# Substitutions in a nanobody designed against zebrafish Lrrc39

The target is leucine-rich repeat-containing protein 39 (Lrrc39) from Danio rerio.

Target sequence: MTGVTVCCGTVNSIKALWETRIKKTKDDLKKEKEQKDRRAVGRLTGAWEDRIILAKLKEKIVTEEGRVILRIEKEEWKTLPPALVQLSQIQEWQLHRIGLQRIPRFISSFQSLIVLDLSRNSVTEIPKEIGKLTRLRELLLSYNRVSYVPEELGCCENLEKLELAMNRDLDELPTQLSNLKKLSHLDLSMNQFTTIPDCVVNLPSLEWLDMGSNILETLPDNIHRMEKLHTLWLPRNELEYLPDNISRMKSLDTLVLSKNKLRDIPPLMEGMSNLRFVNFRDNPLTYDVTLPDLNEDVEEEENDREMFGREFMNFYIQEARKRGSQNFTSVLNVMLEGVSETA

Starting nanobody, numbered sequentially along the chain: EVQVVESGGGLVQPGGSLRLSCAASGFTFSRYSYAMAWYRQAPGNQHERVAIITSGGSTNYPDSVKGRFTISRDNAKNTGYLQMNSLKSEDTAVYYCVARYWGEGYRPEYDYWGQGTQVTVSS

Predicted complex (target, then binder):
């Protein structure tokens, strides 16, 4: 009975061997198919990868209020794939914090685009192809690295809103920007502008301008050409004087001039009847004035030196006239007293 | 720590020229993210900015020095220059180099001022 476990063991061993060979053959065939598939994918990579990427992009499409929107946020897309062109009916791009490094030249294929919102990315360049987007109403590129705006942006004839805040190296704009006849909202804050560019002053429909936190030392004498401007934000600049023509800005409702180097307030600003909010805080105005009503109710450190509001502005102007007249009168009295003594 | 150091001041006759230098050091950020400016202060006056050059290379000057002063920068050396030509007695002042740096967020801009260099224009 020497073969008792050998016979049983031999059958089990043959079965185990057969099963091992079957598994190995199956694994080998699977590996071979995968290798063959990878070679086929290599030859068809563009088309097949485009379909996969396109499917992912289609998942990012939403419809809100009848608009088709591509929305991506806080997901890394350093570049946008060319397959995106197959979705050229998209009306809005809302692409925030995706690390986007450039606007693709194929942007020109998106002729239905109304809103291009690429805020908080790493975009360094606006391509000249932007000028093909004649239906574009809003271009939002705040918190990027744009240092140059192409003249072709002036071809976006329906543009109403342009935001370029916090593009730290941006210091000029093309003259063709004045061709934007519908532009009503312009944000150029936190950049390196040393002047308000002439093309901005010549925008015929501009209603809202922010150039705060730039390096402005003066405002242009022709600032009054901005006839529709109702809101002007200029805090944290180096303005030393305001041009007298600022008083001719009859639509101006809100004027923020805090943290500048202003030494005076043009007297004609007293007549600006639409000006409802004006802020002169943290400016070295020549005369130190305090509104009487501000001090009556305050025992805590509410700063009675707050140089803010239309009432402060008008009071300052009146005090400056009075003190100027007192200086002239004092000089005249000394001269008259000298003449009287000699007579 | 960021530091700016001026040099090149001195005594010069009216109509003469001087070239001021501003060496900036201690920057751990891109040097293209700052502007360089020159301010001057005569006794009894506020600081007056007489030149600025942005990181993009744009320059601006007040009318009092336009055409006579030229600001430039050598980004490889982190050095700015102020060429002052056709100097007048009213140009007599202490000249300060200022590096204005833009940090992250809305407002960490920071001005780094040098100690100043005297420029005296007299015969």
């Amino acid at each position: 009975m020497t073969g008792v476990t050998v016979c049983c063991g031999t059958v089990n061993s043959i079965k185990a061997l057969w099963e091992t060979r079957i598994k190995k053959t199956k694994d080998d065939l699977k590996k071979e198919k995968e290798q063959k598939d990878r070679r086929a994918v290599g030859r068809l990579t563009g088309a097949w990868e485009d379909r996969i990427i396109l499917a992912k992009l289609k998942e990012k499409i939403v419809t809100e209020e009848g608009r088709v929107i591509l929305r991506i946020e806080k997901e890394e897309w350093k570049t946008l794939p060319p397959a995106l062109v197959q979705l050229s009916q998209i009306q809005e791009w809302q692409l925030h914090r995706i690390g986007l490094q450039r606007i693709p030249r194929f942007i020109s294929s998106f002729q239905s685009l109304i809103v291009l919102d690429l805020s908080r990315n790493s975009v360094t360049e606006i391509p000249k192809e932007i000028g093909k987007l004649t239906r574009l109403r809003e271009l939002l590129l705040s918190y990027n690295r744009v240092s140059y705006v192409p003249e072709e942006l002036g071809c976006c004839e329906n543009l109403e809103k342009l935001e370029l805040a916090m593009n730290r190296d941006l210091d000029e704009l093309p003259t063709q920007l004045s061709n934007l006849k519908k532009l009503s909202h312009l944000d150029l804050s936190m950049n390196q502008f040393t002047t308000i560019p002439d093309c901005v002053v010549n925008l015929p429909s501009l209603e809202w301008l922010d150039m705060g936190s730039n390096i402005l030392e003066t405002l242009p004498d022709n600032i009054h050409r901005m006839e529709k401007l109702h809101t002007l934000w200029l805090p944290r600049n180096e303005l030393e004087y305001l041009p007298d023509n600022i008083s001719r800005m009859k639509s101006l409702d809100t004027l923020v001039l805090s943290k500048n180097k202003l030494r005076d307030i043009p007297p004609l600003m007293e007549g600006m009847s639409n000006l409802r909010f004006v802020n002169f805080r943290d400016n070295p105005l020549t005369y130190d004035v305090t509104l009487p009503d501000l001090n009556e109710d305050v025992e805590e450190e509410e700063n009675d030196r707050e140089m803010f509001g239309r009432e402060f502005m008008n009071f300052y102007i009146q005090e400056a006239r009075k003190r100027g007249s007192q200086n002239f009168t004092s000089v005249l009295n000394v001269m008259l007293e000298g003449v009287s003594e000699t007579a | 720590e960021v530091q700016v150091v001026e040099s090149g001041g001195g005594l010069v006759q009216p109509g003469g020229s001087l070239r001021l230098s501003c060496a900036a050091s201690g920057f751990t950020f891109s040097r293209y993210s700052y502007a360089m400016a020159w301010y001057r202060q005569a006794p009894g006056n506020q600081h007056e900015r007489v030149a600025i050059i942005t990181s993009g290379g744009s320059t601006n000057y007040p009318d009092s020095v336009k055409g006579r002063f030229t600001i430039s920068r050598d980004n490889a050396k982190n050095t700015g220059y102020l060429q002052m030509n056709s100097l007048k007695s009213e140009d007599t002042a202490v000249y300060y180099c200022v590096a204005r740096y833009w940090g992250e967020g809305y407002r960490p801009e920071y001005d780094y001022w040098g100690q100043g260099t005297q420029v005296t224009v007299s015969s």

All structures and changes in binding described here are computed predictions, not measurements.

## Mutant 1: Pro62Ala

Pro62Ala is predicted to be neutral for binding, so the starting design remains the parent sequence, the one on which the next mutant is built. Neither proline nor alanine at this framework position makes a lasting contact with the target, which probably explains why the exchange matters little.

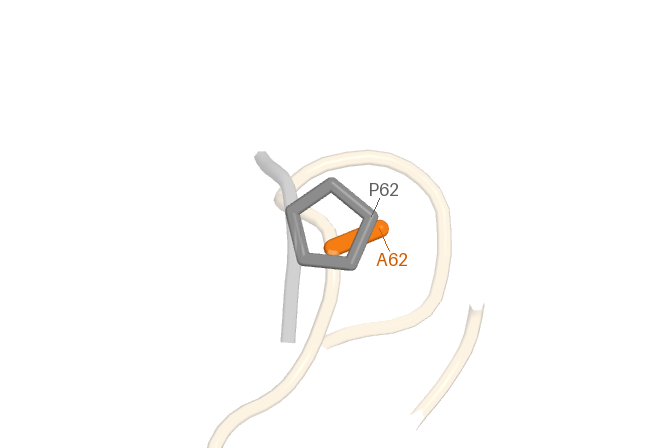
Pro62Ala, with the old side chain gray and the new one orange; target residues, blue in the close-ups, are too distant to be drawn here. Dashes in these pictures mark polar contacts in a single prediction; only those that persist from model to model count as bonds in the text.

## Mutant 2: Gly56Lys, Gly105Tyr and Arg107Tyr

With Gly56Lys, Gly105Tyr and Arg107Tyr, the binder is expected to bind far more avidly, and this mutant becomes the parent sequence.

In CDR2, Gly56 only grazes target Asp171. Lysine forms a salt bridge with that aspartate, lies against target Ser147 and Asp169, and hydrogen-bonds to the Ser147 backbone. A long, positively charged side chain suits this acidic patch. In CDR3, position 105 stays at the edge of target Met166, while Tyr107 rests against target Arg236, replacing an arginine that brought two positive charges together. Both the new salt bridge and the relief of repulsion could help, and this mutant cannot separate them.

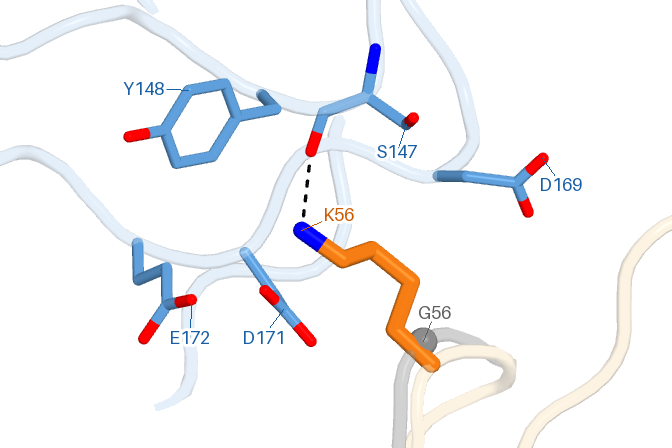
Gly56Lys beside target Ser147, Tyr148, Asp169, Asp171 and Glu172.

## Mutant 3: Ser58His, Asn60Thr and Tyr107Trp

The binder bearing Ser58His, Asn60Thr and Tyr107Trp is predicted to perform like the parent sequence, which is kept. In CDR2, His58 gives up the serine's hydrogen bond to target Asp171, while Thr60 adds one to target Thr194. In CDR3, the larger Trp107 spreads over target Met190, Ser213 and Arg236, hydrogen-bonding to the last two. The gains may offset the loss, or none of these contacts may be worth much.

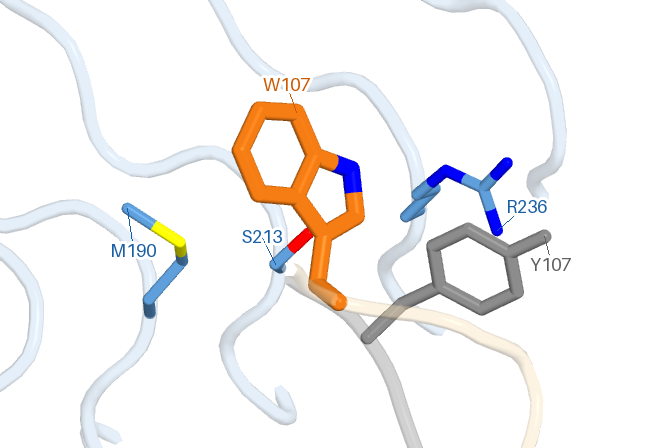
Tyr107Trp beside target Met190, Ser213 and Arg236.

## Mutant 4: Lys56Gly, Val98Ala and Tyr105Gly

Following Lys56Gly, Val98Ala and Tyr105Gly, the modelled complex is less stable, and the parent sequence stands. Glycine at 56 loses the salt bridge to target Asp171 and the hydrogen bond to target Ser147. The CDR3 substitutions change little directly: residue 98 has no persistent target contact in either form, and residue 105 still just brushes target Met166. The missing lysine is the likeliest cause.

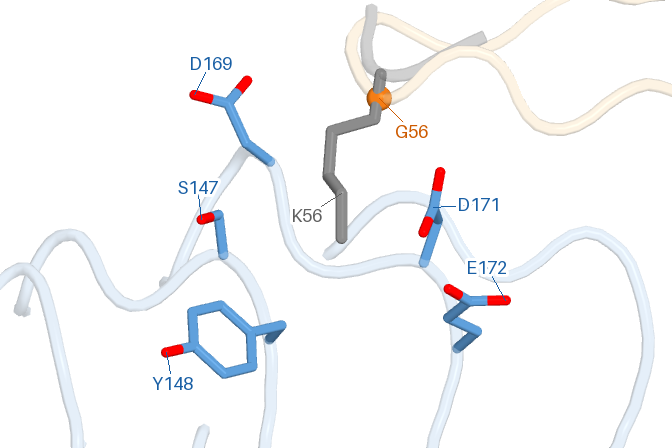
Lys56Gly with target Ser147, Asp169 and Asp171 nearby.

## Mutant 5: Arg100His and Tyr106Val

The computed verdict on Arg100His with Tyr106Val is neutral for binding, and neither CDR3 substitution is kept. His100 trades a salt bridge with target Glu238 for packing against that residue and target Ile215. Tyr106 only skims target Met190, whereas valine settles against target Tyr143 and Met166. The salt bridge from position 100 thus seems dispensable, at least when new packing accompanies its loss.

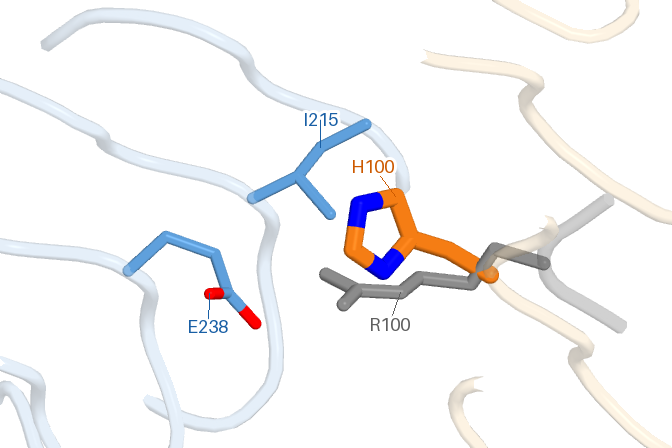
Arg100His beside target Ile215 and Glu238.

## Mutant 6: Val98Ala, Tyr105Gly and Tyr107Arg

With Val98Ala, Tyr105Gly and Tyr107Arg, the binder is predicted to bind more avidly, and all three are carried forward. Ala98 makes no lasting contact, Gly105 remains marginal to target Met166, and Arg107 loses the tyrosine's packing against target Arg236. The binder shifts on the target, and its Trp102 gains contact with target Asn191, but the contacts do not clearly explain the improvement.

The new parent sequence differs from the start only by Gly56Lys and Val98Ala. In this background, the two tyrosines of mutant 2 are unnecessary.

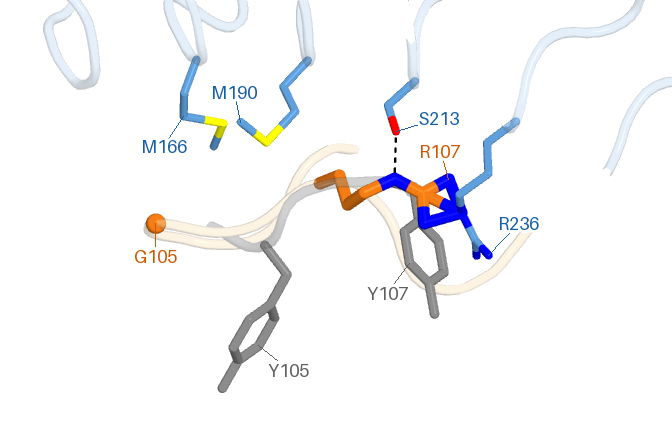
Tyr107Arg and Tyr105Gly, with the old binder laid onto the new pose, near target Met166, Met190, Ser213 and Arg236.

## Mutant 7: Arg31Ser, Tyr32Gly and Lys56Gly

The binder bearing Arg31Ser, Tyr32Gly and Lys56Gly underperforms the parent sequence in the prediction and is set aside. CDR1 positions 31 and 32 do not steadily touch the target before or after. Lys56, however, bridges to both target Asp171 and Glu172 in the parent sequence. Glycine loses both interactions and the pose moves, which points to position 56 as the source of the loss.

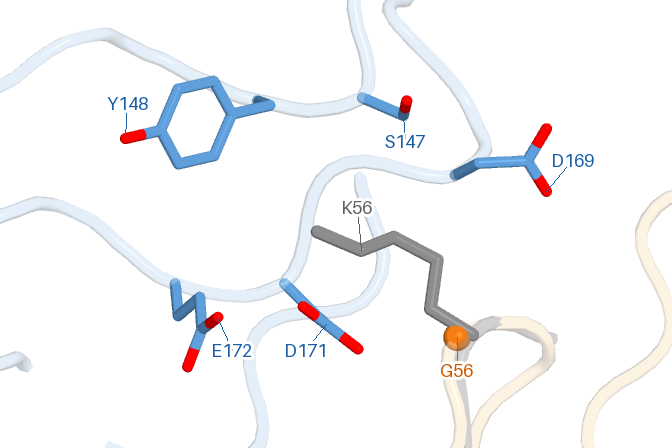
Lys56Gly near target Asp169, Asp171 and Glu172.

## Mutant 8: Ser33Asn and Lys56Gly

Following Ser33Asn and Lys56Gly, the complex is predicted to be far less stable, so the parent sequence is retained. Ser33 in CDR1 normally lies against target Arg168 and hydrogen-bonds to target Asp169, which the binder's Lys56 also touches. Both substitutions therefore alter residues that hold the same target loop. The mutant cannot be placed reliably on the target, so its new contacts are unknown.

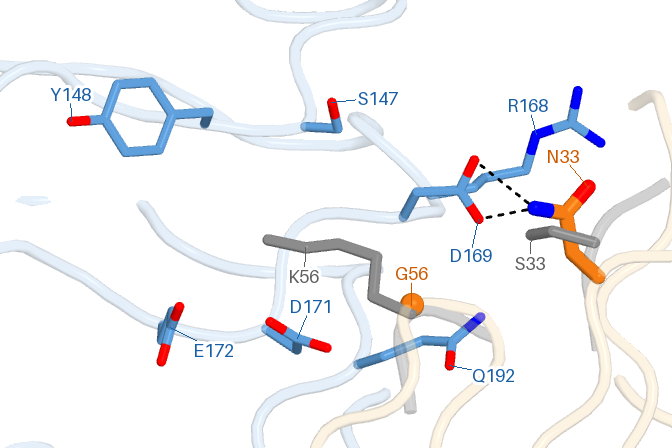
Lys56Gly and Ser33Asn near target Ser147, Arg168, Asp169, Asp171 and Gln192.

## Mutant 9: Lys56Gly and Gly105Ser

Lys56Gly with Gly105Ser is computed to be strongly destabilizing for binding, and the parent sequence stays. Serine at 105 scarcely reaches target Met166, just like glycine. Removing Lys56 again breaks the salt bridges to target Asp171 and Glu172, and the binder changes position. The lysine probably accounts for much of the loss, although serine could also restrict the CDR3 backbone.

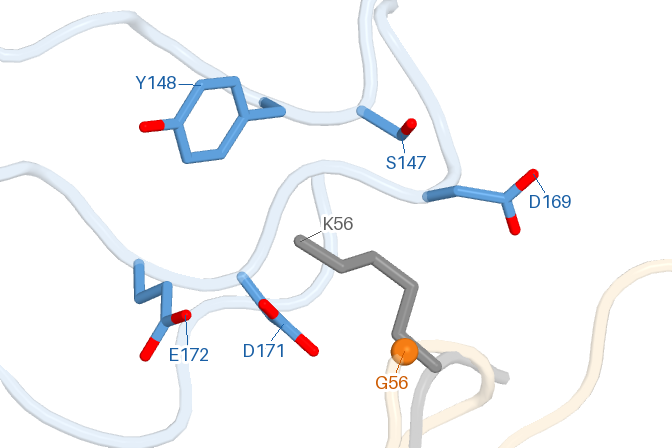
Lys56Gly beside target Ser147, Asp171 and Glu172.

## Mutant 10: Pro62Lys

With Pro62Lys, the binder may well bind slightly more avidly, according to the prediction, and this becomes the parent sequence. Where proline has no steady partner, lysine reaches from the framework to form salt bridges with target Glu217 and Glu240. Alanine here was neutral, so the benefit plausibly comes from charge and reach more than from removing proline. Salt bridges exposed to water often contribute little, which may explain the small gain.

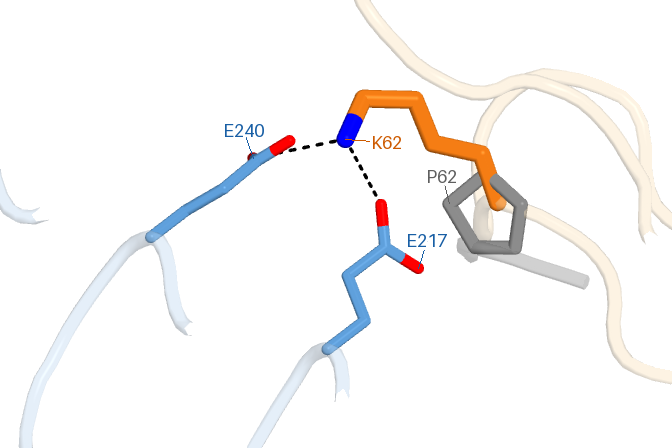
Pro62Lys beside target Glu217 and Glu240.

## Mutant 11: Lys56Gly, Lys62Pro and Gly103Ser

The binder bearing Lys56Gly, Lys62Pro and Gly103Ser is predicted to fall far short of the parent sequence and is dropped. It loses salt bridges at two acidic sites on the target, Asp171 and the Glu217 and Glu240 pair. In CDR3, the backbone hydrogen bond from Gly103 to target Arg168 also disappears, leaving Ser103 grazing target Met166 in a shifted pose. Any of these losses could contribute.

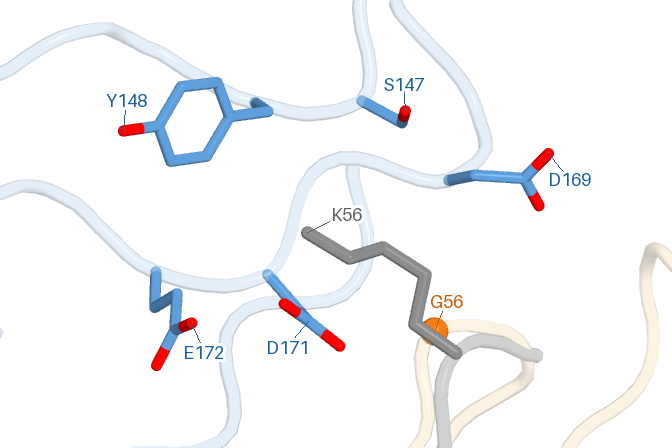
Lys56Gly near target Ser147, Tyr148 and Asp171.

## Mutant 12: Lys56Gly, Ser58Lys and Lys62Pro

Following Lys56Gly, Ser58Lys and Lys62Pro, the computed complex is much less stable, and the parent sequence is unchanged. The salt bridges from positions 56 and 62 are gone. The new Lys58 lies against target Asp171 and hydrogen-bonds to its backbone, but forms no salt bridge. A positive charge two residues along CDR2 does not rescue this mutant, suggesting that the exact placement of the charge matters.

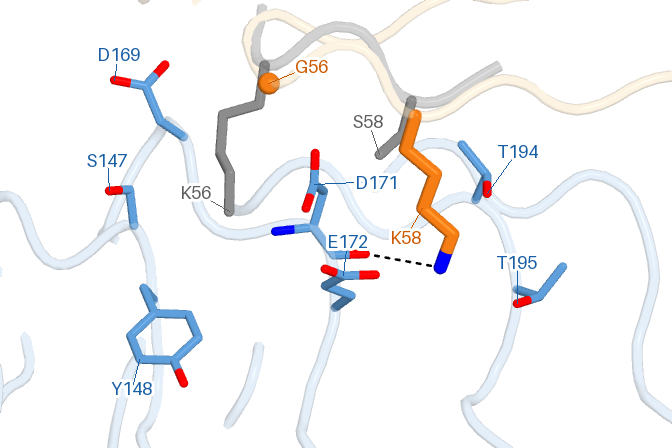
Lys56Gly and Ser58Lys near target Asp169, Asp171, Glu172, Thr194 and Thr195.

## Mutant 13: Lys56Gly, Lys62Pro and Glu109Asp

Together, Lys56Gly, Lys62Pro and Glu109Asp are predicted to be strongly destabilizing for binding and are not kept. In CDR3, Asp109 forms a salt bridge with target Arg236, which the glutamate hardly touches. That pairing apparently cannot make up for losing both lysines, along with the hydrogen bond from binder Arg49 to the backbone of target Ile215.

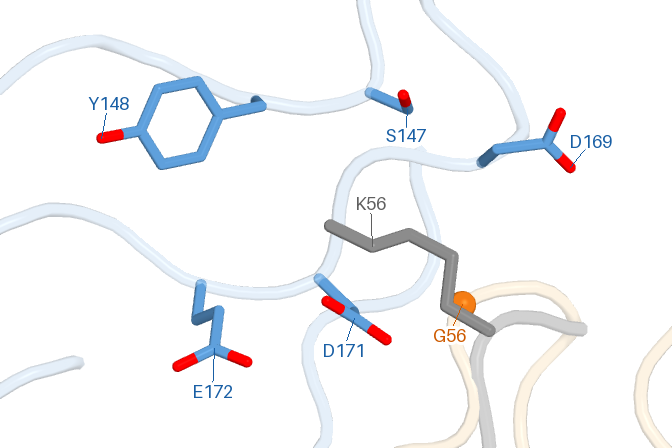
Lys56Gly with target Tyr148, Asp169 and Asp171 nearby.

## Mutant 14: Lys56Gly, Lys62Pro and Gly103Thr

With Lys56Gly, Lys62Pro and Gly103Thr, the binder is expected to bind far less avidly, and the parent sequence stands. Both lysines' salt bridges are lost, and Thr103 keeps only a glancing contact with target Arg168 in place of glycine's backbone hydrogen bond. Glycine may suit this part of the loop, but threonine, like serine before it, arrives with the loss of the lysines, so its own cost is unknown.

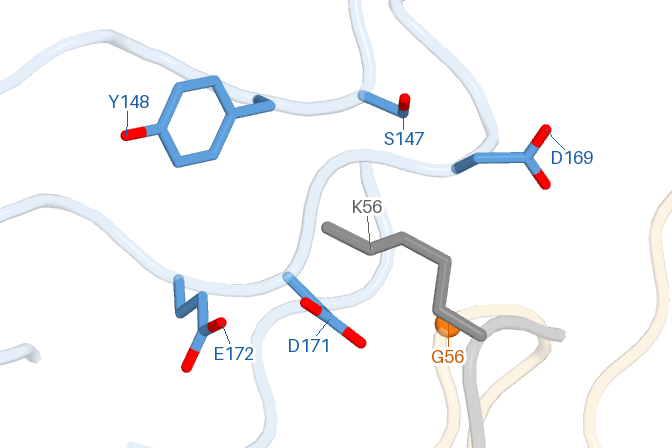
Lys56Gly beside target Ser147, Asp169 and Glu172.

## Mutant 15: Lys56Gly, Lys62Pro and Ala99Thr

The binder bearing Lys56Gly, Lys62Pro and Ala99Thr is computed to underperform the parent sequence by a wide margin and is discarded. CDR3 residue 99 has no lasting target contact in either form. Beyond the loss of the lysines' salt bridges, the pose shifts, and framework residues Tyr39 and Arg49 lose their hydrogen bond and salt bridge, respectively, to target Glu238. The disruption thus extends past the substituted positions.

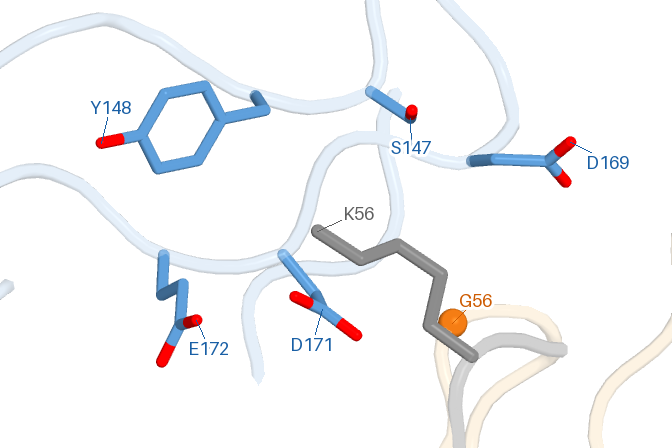
Lys56Gly near target Ser147, Asp169, Asp171 and Glu172.

## Mutant 16: Arg31Ser, Tyr32Gly and Lys62Pro

Following Arg31Ser, Tyr32Gly and Lys62Pro, the modelled complex is more stable, and this mutant becomes the parent sequence. Pro62 gives up the salt bridges to target Glu217 and Glu240, and residues 31 and 32 still have no steady partners. Elsewhere, binder Trp102 gains a hydrogen bond to the backbone of target Asn191 and packing against target Ile215, while binder Tyr106 meets target Met190.

This sequence improves on mutant 6 and differs from it only at 31 and 32, so the CDR1 pair earns joint credit, perhaps for letting CDR3 settle. It differs from the poorer mutant 7 only by having Lys56, which isolates the benefit of that lysine.

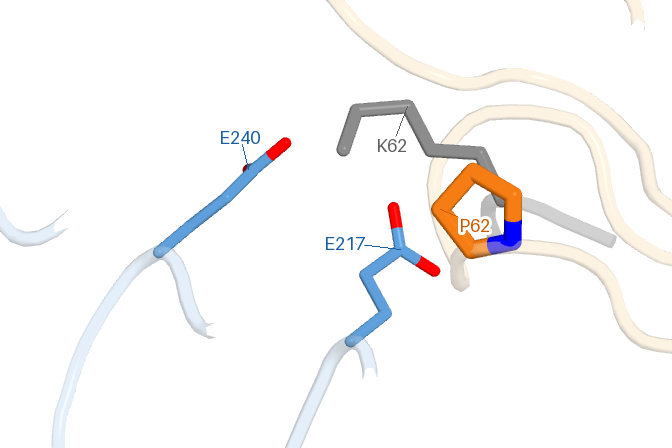
Lys62Pro beside target Glu217 and Glu240.

## Mutant 17: Trp102Ala

Trp102Ala is predicted to be slightly destabilizing for binding, so tryptophan stays. This CDR3 residue covers target Arg168, Asn191, Gln192 and Ile215 and hydrogen-bonds to the Asn191 backbone, whereas alanine retains only the Gln192 contact. The penalty is small for so much lost surface. Neighbours may compensate, since binder Tyr106 gains hydrogen bonds to target Tyr143 and Arg236, and binder Glu104 meets target Met166.

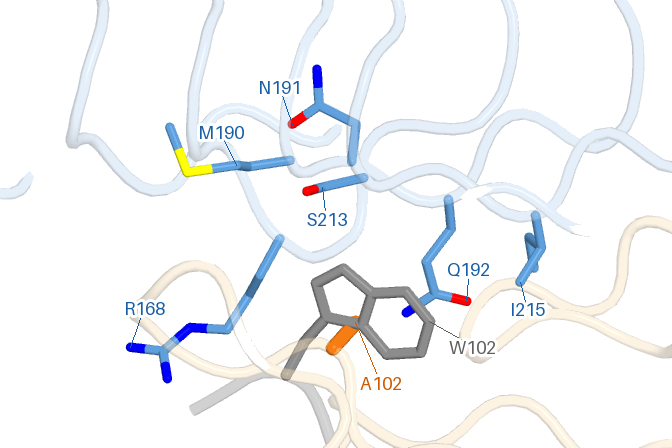
Trp102Ala among target Arg168, Asn191, Gln192 and Ile215.

## Mutant 18: Arg107Trp

With Arg107Trp, the binder is expected to bind about as before, and the parent sequence is kept. Arg107 has no steady partner, while tryptophan lies against target Arg236. Aromatic rings often pair well with arginine, but this single substitution suggests that the contact brings little net benefit here.

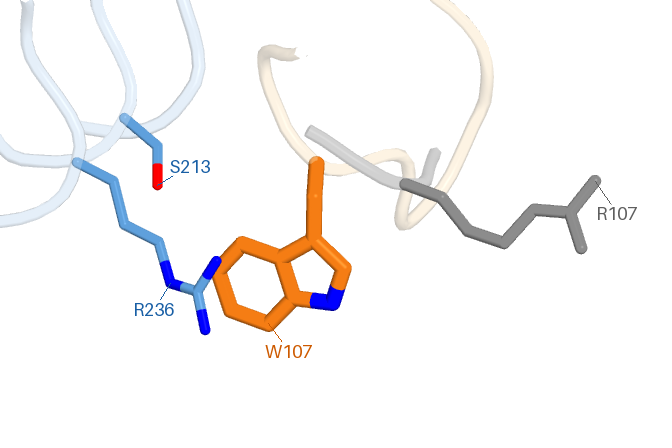
Arg107Trp beside target Ser213 and Arg236.

## The final design

The best design is mutant 16, which carries Arg31Ser, Tyr32Gly, Gly56Lys and Val98Ala relative to the start. Its predicted binding is far better than that of the starting design, with moderate confidence in the modelled interface.

Final sequence: EVQVVESGGGLVQPGGSLRLSCAASGFTFSSGSYAMAWYRQAPGNQHERVAIITSKGSTNYPDSVKGRFTISRDNAKNTGYLQMNSLKSEDTAVYYCAARYWGEGYRPEYDYWGQGTQVTVSS

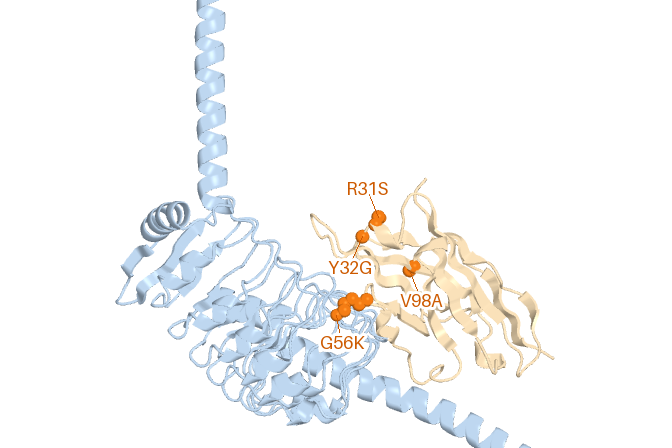
The whole final complex, with the target pale blue, the binder pale orange and the side chains that differ from the start as orange spheres.

## What this target wants from a binder

Above all, the predictions favor lysine at binder position 56, reaching target Ser147 and the acidic cluster of Asp169, Asp171 and Glu172. Small hydroxyl-bearing binder residues, Ser33, Thr54, Ser55 and Ser58, hydrogen-bond to the same aspartates. In the framework, Tyr39 and Arg49 supply a hydrogen-bond donor and a positive charge to target Glu238. These supporting roles are read from the model, without single substitutions to test them.

In CDR3, tryptophan at 102 is slightly preferred to alanine, and Tyr106 packs against target Met166 and Met190. The smaller Ser31 and Gly32 are favored as a pair, apparently indirectly, while lysine at 62 offers a small, optional gain.

The main thing to avoid is returning position 56 to glycine: every mutant that does so has weaker predicted binding, even with a lysine at 58 or a new salt bridge from 109. Extra aromatic bulk at 105 and 107 shows no predicted advantage of its own.